User: What surface of this bacterial PH domain-containing protein does the antibody Fv cover?

Target: MAKYERRLKGNFNELLDWLHRDITNGSVSVSYEDGSDITMGDVKMAVRVYERYSMAGSNRVSLNITLVGKEQEIFISAITSGGSQAVFFKINTIGEETFLELCRDSVENYILKRQ

Starting Fv: VH: EVQLVESGGGLIQPGGSLRLSCAASGLTFSIKTMSWVRQAPGKGLEWVSVIGLGDWTQYADSVKGRFTISRDNSKNTLYLQMNSLRAEDTAVYYCARYQLYEMSWGQGTLVTVSS VL: DIQMTQSPSSLSASVGDRVTITCQASQDILGNVNWYQQKPGKAPKLLIYDAINLHTGVPSRFSGSGSGTDFTFTISSLQPEDIATYYCQQLDKYPWTFGQGTRLEIK

Folding the sequences together gives this model.
């Protein structure tokens, strides 16, 4: 299991769309699975779940993205887990890190382009 | 863990050019967000440049127009092309990889600009 | 660019002392601060990330606090091996600027 968290300034819906585009276009084997959206007063929250799939089924890695926004402040938490049972070597750690790196690079590029 | 190794440093006269290289370990795909940080002898750390996803770049004002950051993903190598070198560019140059929750550094390569 | 103003520039303390180093950002950077230790001839080593989180393997005598513009790095009980220069770095906005450093010496 691997995690990326970041605080940034931005537009909530713009970042959400930016991430969705980058994650789904970043690999042919990525699918959008499900998500949720809620607004509670001036706080927005979005959850997006993605999966990288292998025909073998043993190489499945999931990515859960949670955005929380208030005004222009955004917090993102991205968490991955793998389906491999090779816990001793943590073989899915490489796949989890690669998936999170796609998310991290998308967020950092958003920051670069917006500033 | 990814290992970062800088090379290409040396002694050069003012006005000269050098290209620094930073190789990631040869069996692992290079990280998309990379930067250069320098440290003049006896001085503090100075951020120099970054390259991100989609080849977004940013430069410190002190090097803008003279230095160019680039990468070759097929060789897992980051470059810094340094033109019109000045005495004030004398420093140890570190490449850095932004990882999840941390920043990984190479060991540095010394550039000396002196007549 | 965001300036990080680090204080003090140098500090001398005895083993066992509590040491405090501060960084002030020229604008609100949320909690986007890292703290590094650098020993002579070595690359910097990450100690604290995201203002408050201890990096893996870092002794618990090191801590960080703050948000917004004012950040503090603390060594609760100074040890001989803590002789180094310490840097803060903001990661809110490119370029990821550093403080000027604090040289820490043992009396």
């Amino acid at each position: 299991m691997a995690k990326y968290e970041r605080r940034l300034k931005g537009n909530f819906n713009e970042l959400l769309d930016w991430l969705h585009r980058d994650i789904t276009n970043g690999s042919v084997s990525v699918s959008y699975e499900d998500g949720s959206d809620i607004t509670m007063g001036d706080v927005k929250m979005a959850v997006r779940v993605y999966e990288r799939y292998s025909m073998a089924g043993s190489n499945r890695v999931s990515l859960n993205i949670t955005l929380v926004g208030k005004e222009q402040e955004i917090f993102i938490s991205a968490i991955t887990s793998g389906g491999s049972q090779a816990v001793f070597f943590k073989i899915n750690t490489i796949g989890e890190e690669t998936f999170l790196e796609l998310c991290r690079d998308s967020v950092e590029n958003y920051i670069l382009k917006r500033q | 863990e990814v290992q970062l190794v800088e090379s290409g440093g040396g002694l050069i006269q003012p006005g000269g050019s050098l290209r620094l290289s930073c190789a990631a370990s040869g069996l692992t795909f290079s990280i998309k967000t990379m930067s250069w940080v320098r440290q003049a002898p006896g001085k503090g750390l100075e951020w120099v440049s970054v390259i991100g996803l989609g080849d977004w770049t940013q430069y410190a004002d002190s090097v803008k127009g003279r230095f160019t950051i680039s990468r070759d993903n097929s060789k897992n190598t980051l470059y810094l092309q340094m033109n019109s070198l000045r005495a004030e560019d004398t420093a140890v140059y570190y490449c850095a990889r932004y990882q999840l929750y941390e920043m990984s550094w190479g060991q540095g390569t010394l550039v000396t600009v002196s007549s | 660019d965001i300036q990080m103003t680090q204080s003090p520039s140098s500090l001398s303390a005895s083993v066992g002392d509590r040491v405090t180093i501060t960084c002030q950002a020229s604008q609100d950077i949320l909690g986007n601060v890292n703290w590094y230790q650098q020993k002579p001839g070595k690359a910097p080593k990450l100690l604290i990330y995201d203002a408050i989180n201890l990096h893996t393997g870092v002794p618990s005598r090191f801590s960080g606090s703050g948000s917004g513009t004012d950040f503090t790095f603390t060594i609760s009980s100074l040890q001989p091996e803590d002789i180094a220069t310490y840097y803060c770095q903001q990661l809110d906005k490119y370029p990821w600027t550093f403080g000027q450093g604090t040289r820490l010496e043992i009396k």

Reply: It covers a helix near the target's C-terminus, including E101, R104, D105, E108, N109 and L112, and an N-terminal strand running from K3 to K9. Antibody residues are marked HC for heavy chain or LC for light chain, and unmarked residues belong to the target. Numbering is sequential along each chain. Every structure here, and every gain, loss or tie, is a computational estimate rather than a measurement.

User: Each round is compared with the best design so far, the incumbent. What does HC G52->A do?

Reply: It is predicted to be strongly deleterious. HC G52, in CDR-H2, only grazes N109, yet with alanine the complex has no reliable pose. There may be no room for even a methyl group, or the loop may need a backbone shape that glycine allows.

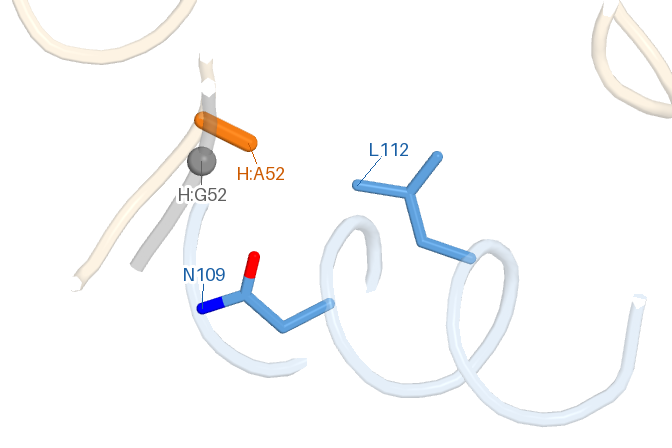
HC G52->A near target N109 and L112, with the old side chain in gray, the new one in orange and target residues in blue. Dashes in these pictures mark polar contacts in a single prediction; only those that persist from model to model count as bonds in the text.

User: What about LC L30->K?

Reply: The calculation heavily disfavors it. LC L30, in CDR-L1, rests against R7, L8, K9 and E73, and the lysine variant cannot be placed with confidence. Leucine probably suits the nonpolar parts of these residues, whereas lysine brings a positive charge toward R7 and K9.

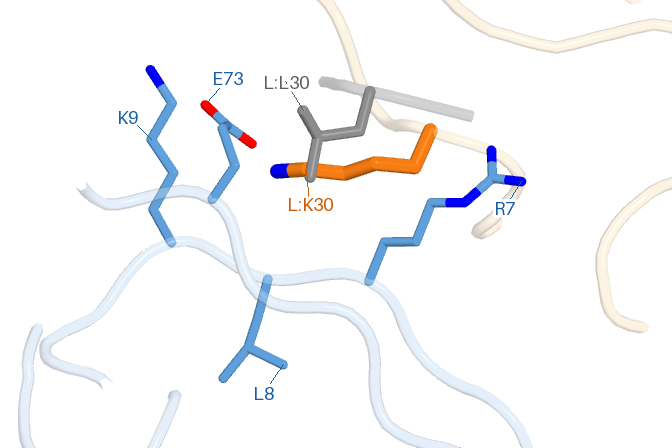
LC L30->K with target R7, L8, K9 and E73.

User: And HC Y101->W together with LC Y94->D?

Reply: The pair is predicted to weaken binding sharply. HC Y101, in CDR-H3, lies against K3 and Y4 and hydrogen-bonds to their backbone. LC Y94, in CDR-L3, hydrogen-bonds to E108 and contacts L112 and Q115. Both tyrosine hydroxyls are removed and no dependable pose remains, but the blame cannot be divided.

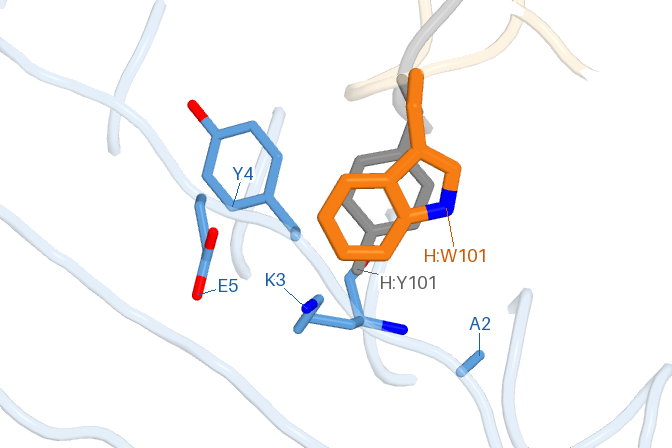
HC Y101->W superposed on the incumbent's pose, beside target K3, Y4 and E5.

User: How does HC G52->R fare with HC Y98->S?

Reply: This is strongly disfavored by the calculation. HC Y98, in CDR-H3, leans on R104 and hydrogen-bonds to it through the backbone. The variant has no trustworthy pose. Since alanine alone is poorly tolerated at HC G52, arginine could account for the loss, leaving the serine's effect unknown.

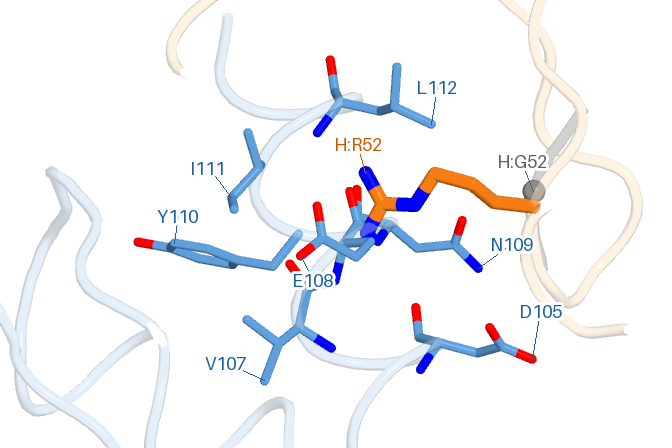
HC G52->R superposed on the incumbent's pose, near target D105, E108, N109 and L112.

User: What happens with LC L30->S?

Reply: It is predicted to be highly deleterious. The leucine's fit against R7, L8, K9 and E73 gives way to an uncertain pose. Serine is uncharged, so repulsion cannot explain both this result and the lysine one. Loss of the leucine's nonpolar bulk and shape would fit both.

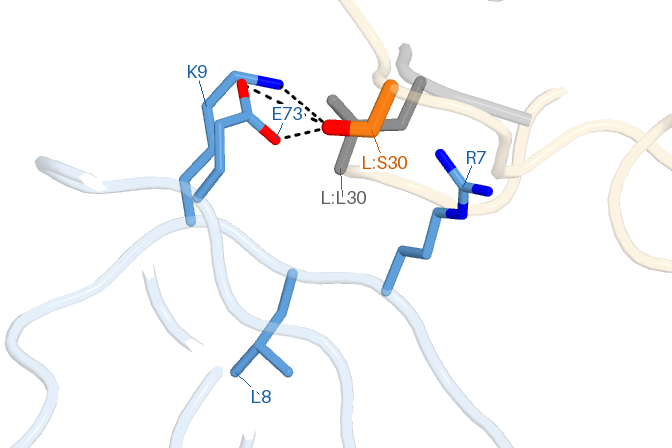
LC L30->S with target R7, L8, K9 and E73.

User: What of HC K32->H plus HC Q99->E?

Reply: Together they are predicted to weaken binding greatly. HC K32, in CDR-H1, just brushes D105, and HC Q99, in CDR-H3, makes no lasting contact, so the contacts do little to explain why the pose becomes unreliable. Both edits make the binder more negative near an acidic stretch of helix, which may matter.

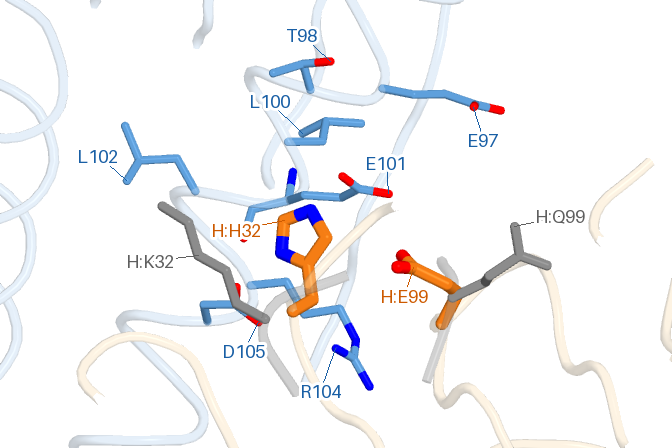
HC K32->H and HC Q99->E superposed on the incumbent's pose, near target E97, E101, R104 and D105.

User: How about LC L91->H?

Reply: It is predicted to be beneficial, and the variant becomes the incumbent. LC L91, in CDR-L3, holds R6 only through a backbone hydrogen bond. Histidine keeps that bond, adds a side-chain hydrogen bond and packs against R6. A flat, polar ring plausibly makes a better partner for arginine, even though HC Y101 loses its packing on K3 and LC K93 its packing on Q115.

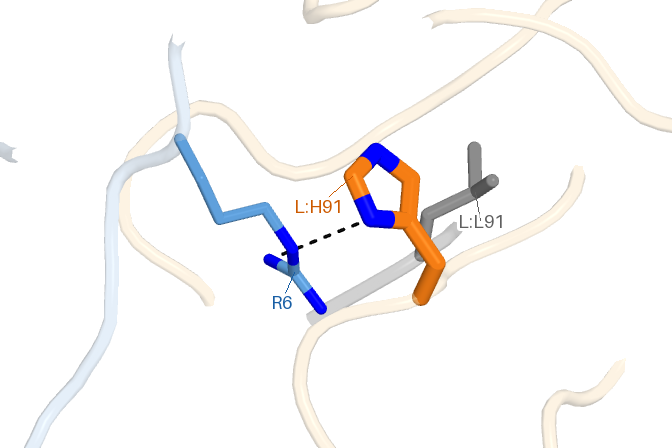
LC L91->H beside target R6.

User: What do HC G52->L and LC L30->F do?

Reply: The calculation disfavors them by a wide margin. HC G52 skims N109 and L112, LC L30 sits on the strand and E73, and replacing both leaves no credible pose. Because they change together, this round cannot show whether phenylalanine alone would fit.

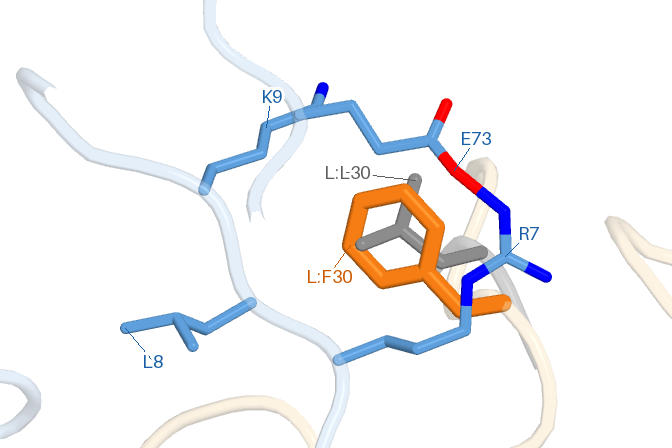
LC L30->F with target R7, L8, K9 and E73.

User: And LC Y94->L?

Reply: Binding is predicted to weaken markedly. In the incumbent, LC Y94 hydrogen-bonds to E108, packs against I111, L112 and Q115, and makes a backbone hydrogen bond to Q115. Leucine yields no settled pose, suggesting that nonpolar bulk alone cannot replace the ring and its hydroxyl.

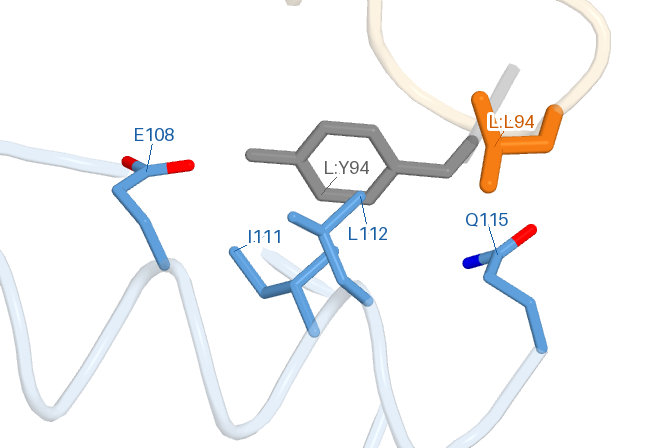
LC Y94->L with target E108, I111, L112 and Q115.

User: What does LC K93->N change?

Reply: It is predicted to be neutral, so the incumbent stays. LC K93, in CDR-L3, has only a glancing contact with Q115, while asparagine packs against it. HC Y101 regains its packing on K3, but LC Y94 stops packing on Q115. The lysine's charge seems dispensable.

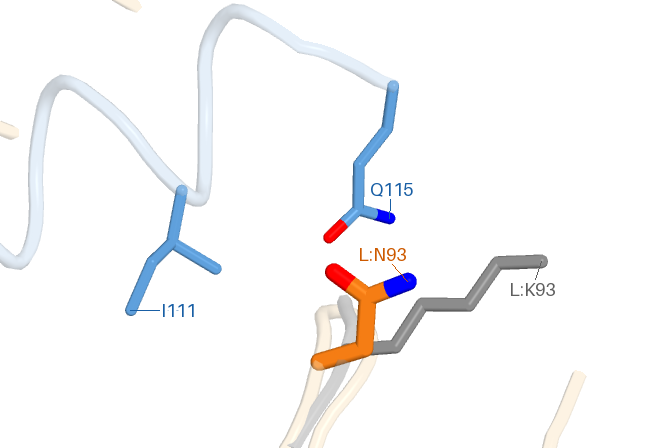
LC K93->N near target I111 and Q115.

User: How does LC Y94->N compare?

Reply: It is predicted to be deleterious. Asparagine keeps the packing on L112 and the backbone bond to Q115, but loses the E108 hydrogen bond and the packing on I111 and Q115. LC K93 settles against Q115 without making up the difference. Asparagine is polar but probably too short to reach E108.

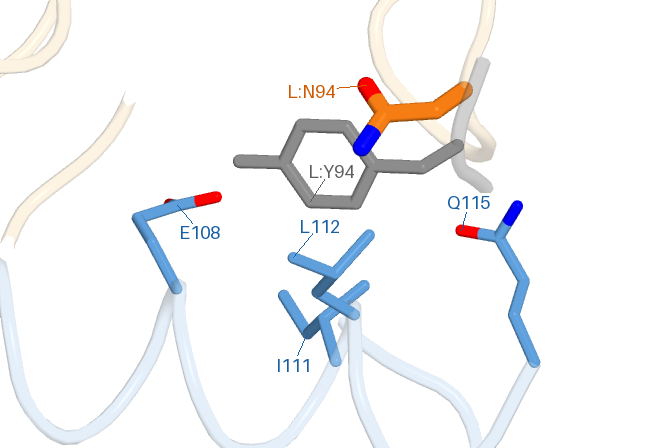
LC Y94->N with target E108, I111, L112 and Q115.

User: And LC Y94->T?

Reply: The calculation disfavors it. Threonine hydrogen-bonds to Q115 but gives up E108 and the tyrosine's packing. Elsewhere, HC K32 gains a salt bridge with D105 and HC Y101 packs on Y4, which is not enough. Every replacement tried at LC Y94 lacks the long aromatic ring that appears to link E108 with the nonpolar patch beside it.

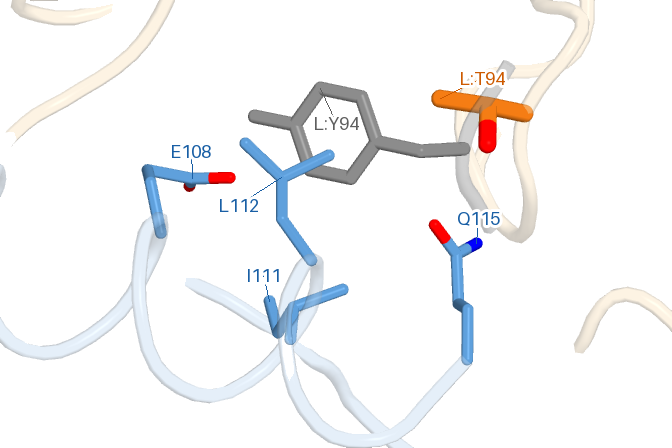
LC Y94->T with target E108, I111, L112 and Q115.

User: What about HC Y98->H with LC D92->S?

Reply: The pair is predicted to be neutral and is not carried forward. HC H98 keeps the backbone bond to R104 but not the packing. LC S92, in CDR-L3, loses the salt bridge with K9 and only brushes R6 and I111. LC D28 also lets go of K9, while HC W56 replaces HC L53 in packing on N109. The lost contacts seem expendable, at least in this combination.

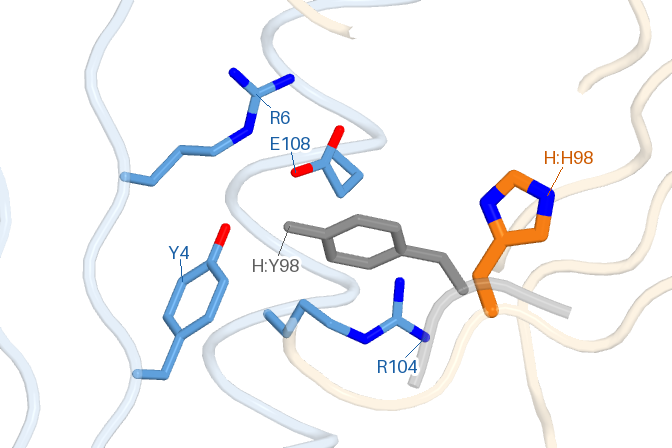
HC Y98->H near target Y4, R6, R104 and E108.

User: What comes of HC Q58->M and LC N32->A?

Reply: They are predicted to be severely deleterious. HC Q58, in CDR-H2, lightly touches L112 and Q115, while LC N32, in CDR-L1, hydrogen-bonds to R6 and the backbone of R7. The variant has no reliable pose. Alanine cannot make those bonds, a plausible cause, though the methionine may contribute.

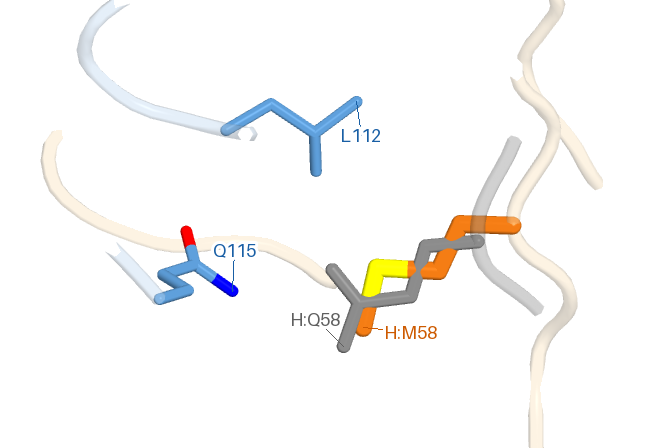
HC Q58->M beside target L112 and Q115.

User: And LC N32->I on its own?

Reply: It is predicted to weaken binding substantially. Isoleucine has no amide to bond with R6 and the R7 backbone, and the pose becomes uncertain. This single edit supports the inference that the edge of the strand needs a polar partner here.

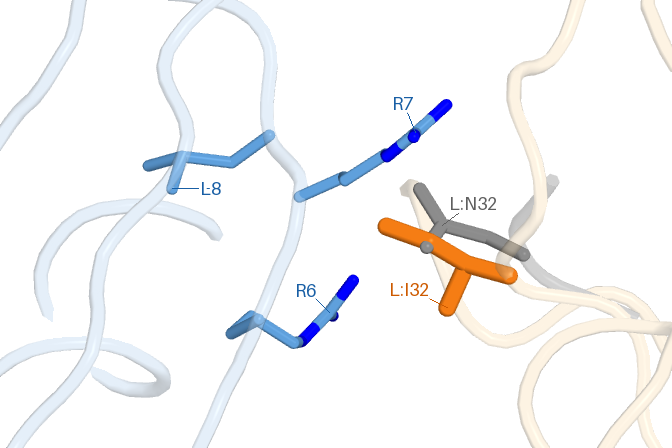
LC N32->I superposed on the incumbent's pose, beside target R6, R7 and L8.

User: What does HC G54->R do?

Reply: It is favored by the calculation and joins LC H91 in the incumbent. HC G54, in CDR-H2, has no persistent contact, whereas arginine reaches a second helix and forms a salt bridge with D22. That pairing apparently outweighs the nearby positive charge of R21 and the packing lost between HC W56 and L112 and between LC Y94 and Q115.

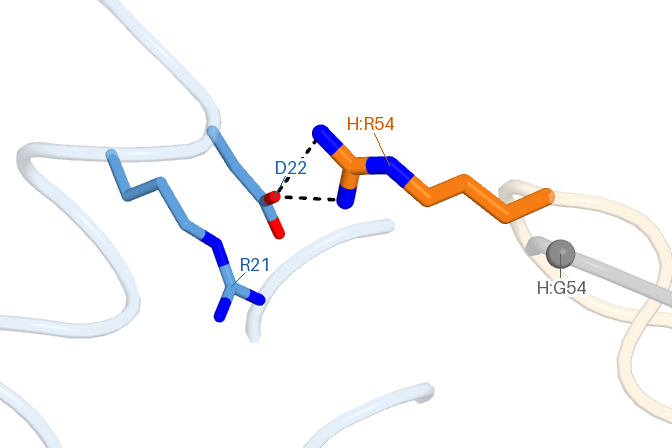
HC G54->R with target R21 and D22.

User: How about HC L53->M with HC W56->L?

Reply: These CDR-H2 edits are predicted to strengthen binding, and both are kept. HC L53 packs on D22, D105 and N109. Methionine retains those contacts and the backbone bond to N109 while adding L102 and S106, perhaps because its flexible chain reaches farther between the helices. HC W56 lies on W18 and K113, whereas leucine lies on L112 and K113. LC K93 gains packing on Q115, and LC Y94 loses its backbone bond there. Neither edit can be credited alone.

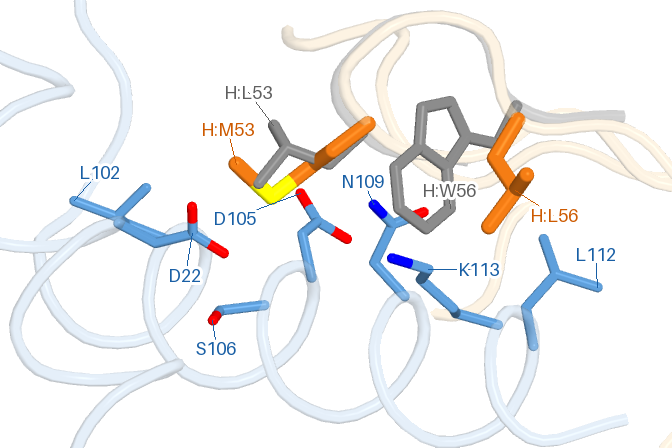
HC L53->M and HC W56->L with target D22, L102, D105, S106, N109, L112 and K113.

User: Which design is best overall?

Reply: The one carrying LC L91->H, HC G54->R, HC L53->M and HC W56->L. It is strongly favored over the start, and its interface is predicted with confidence.

Final Fv: VH: EVQLVESGGGLIQPGGSLRLSCAASGLTFSIKTMSWVRQAPGKGLEWVSVIGMRDLTQYADSVKGRFTISRDNSKNTLYLQMNSLRAEDTAVYYCARYQLYEMSWGQGTLVTVSS VL: DIQMTQSPSSLSASVGDRVTITCQASQDILGNVNWYQQKPGKAPKLLIYDAINLHTGVPSRFSGSGSGTDFTFTISSLQPEDIATYYCQQHDKYPWTFGQGTRLEIK

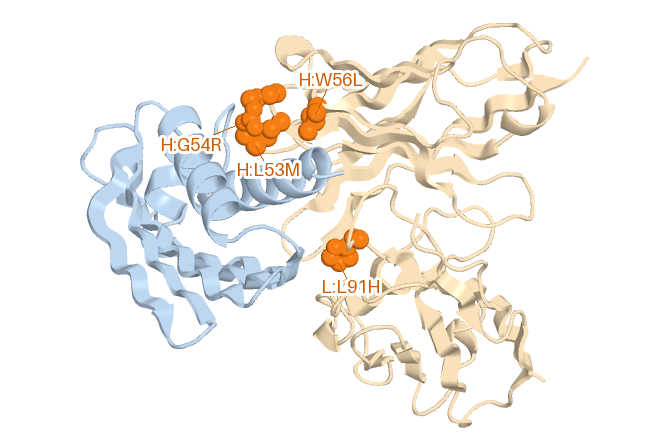
The final complex, with the target in pale blue, the binder in pale orange and the side chains that differ from the start as orange spheres.

User: So what does this target want from a binder?

Reply: Along the strand, the predictions favor polar partners for R6 and the R7 backbone, supplied by LC H91 and LC N32, with leucine at LC 30 covering R7, L8, K9 and E73. On the helical side, they favor tyrosine at LC 94 to join E108 with I111 and L112, a positive side chain at HC 54 for D22, and the nonpolar pair HC M53 and HC L56. HC T33 with D105, HC R97 with E101 and HC Y101 with K3 also support the modelled interface, though none is tested alone.

The predictions argue against any side chain at HC 52, lysine or serine at LC 30, a nonpolar residue at LC 32 and smaller residues at LC 94. They leave more latitude at LC 93 and, when changed together, at HC 98 and LC 92.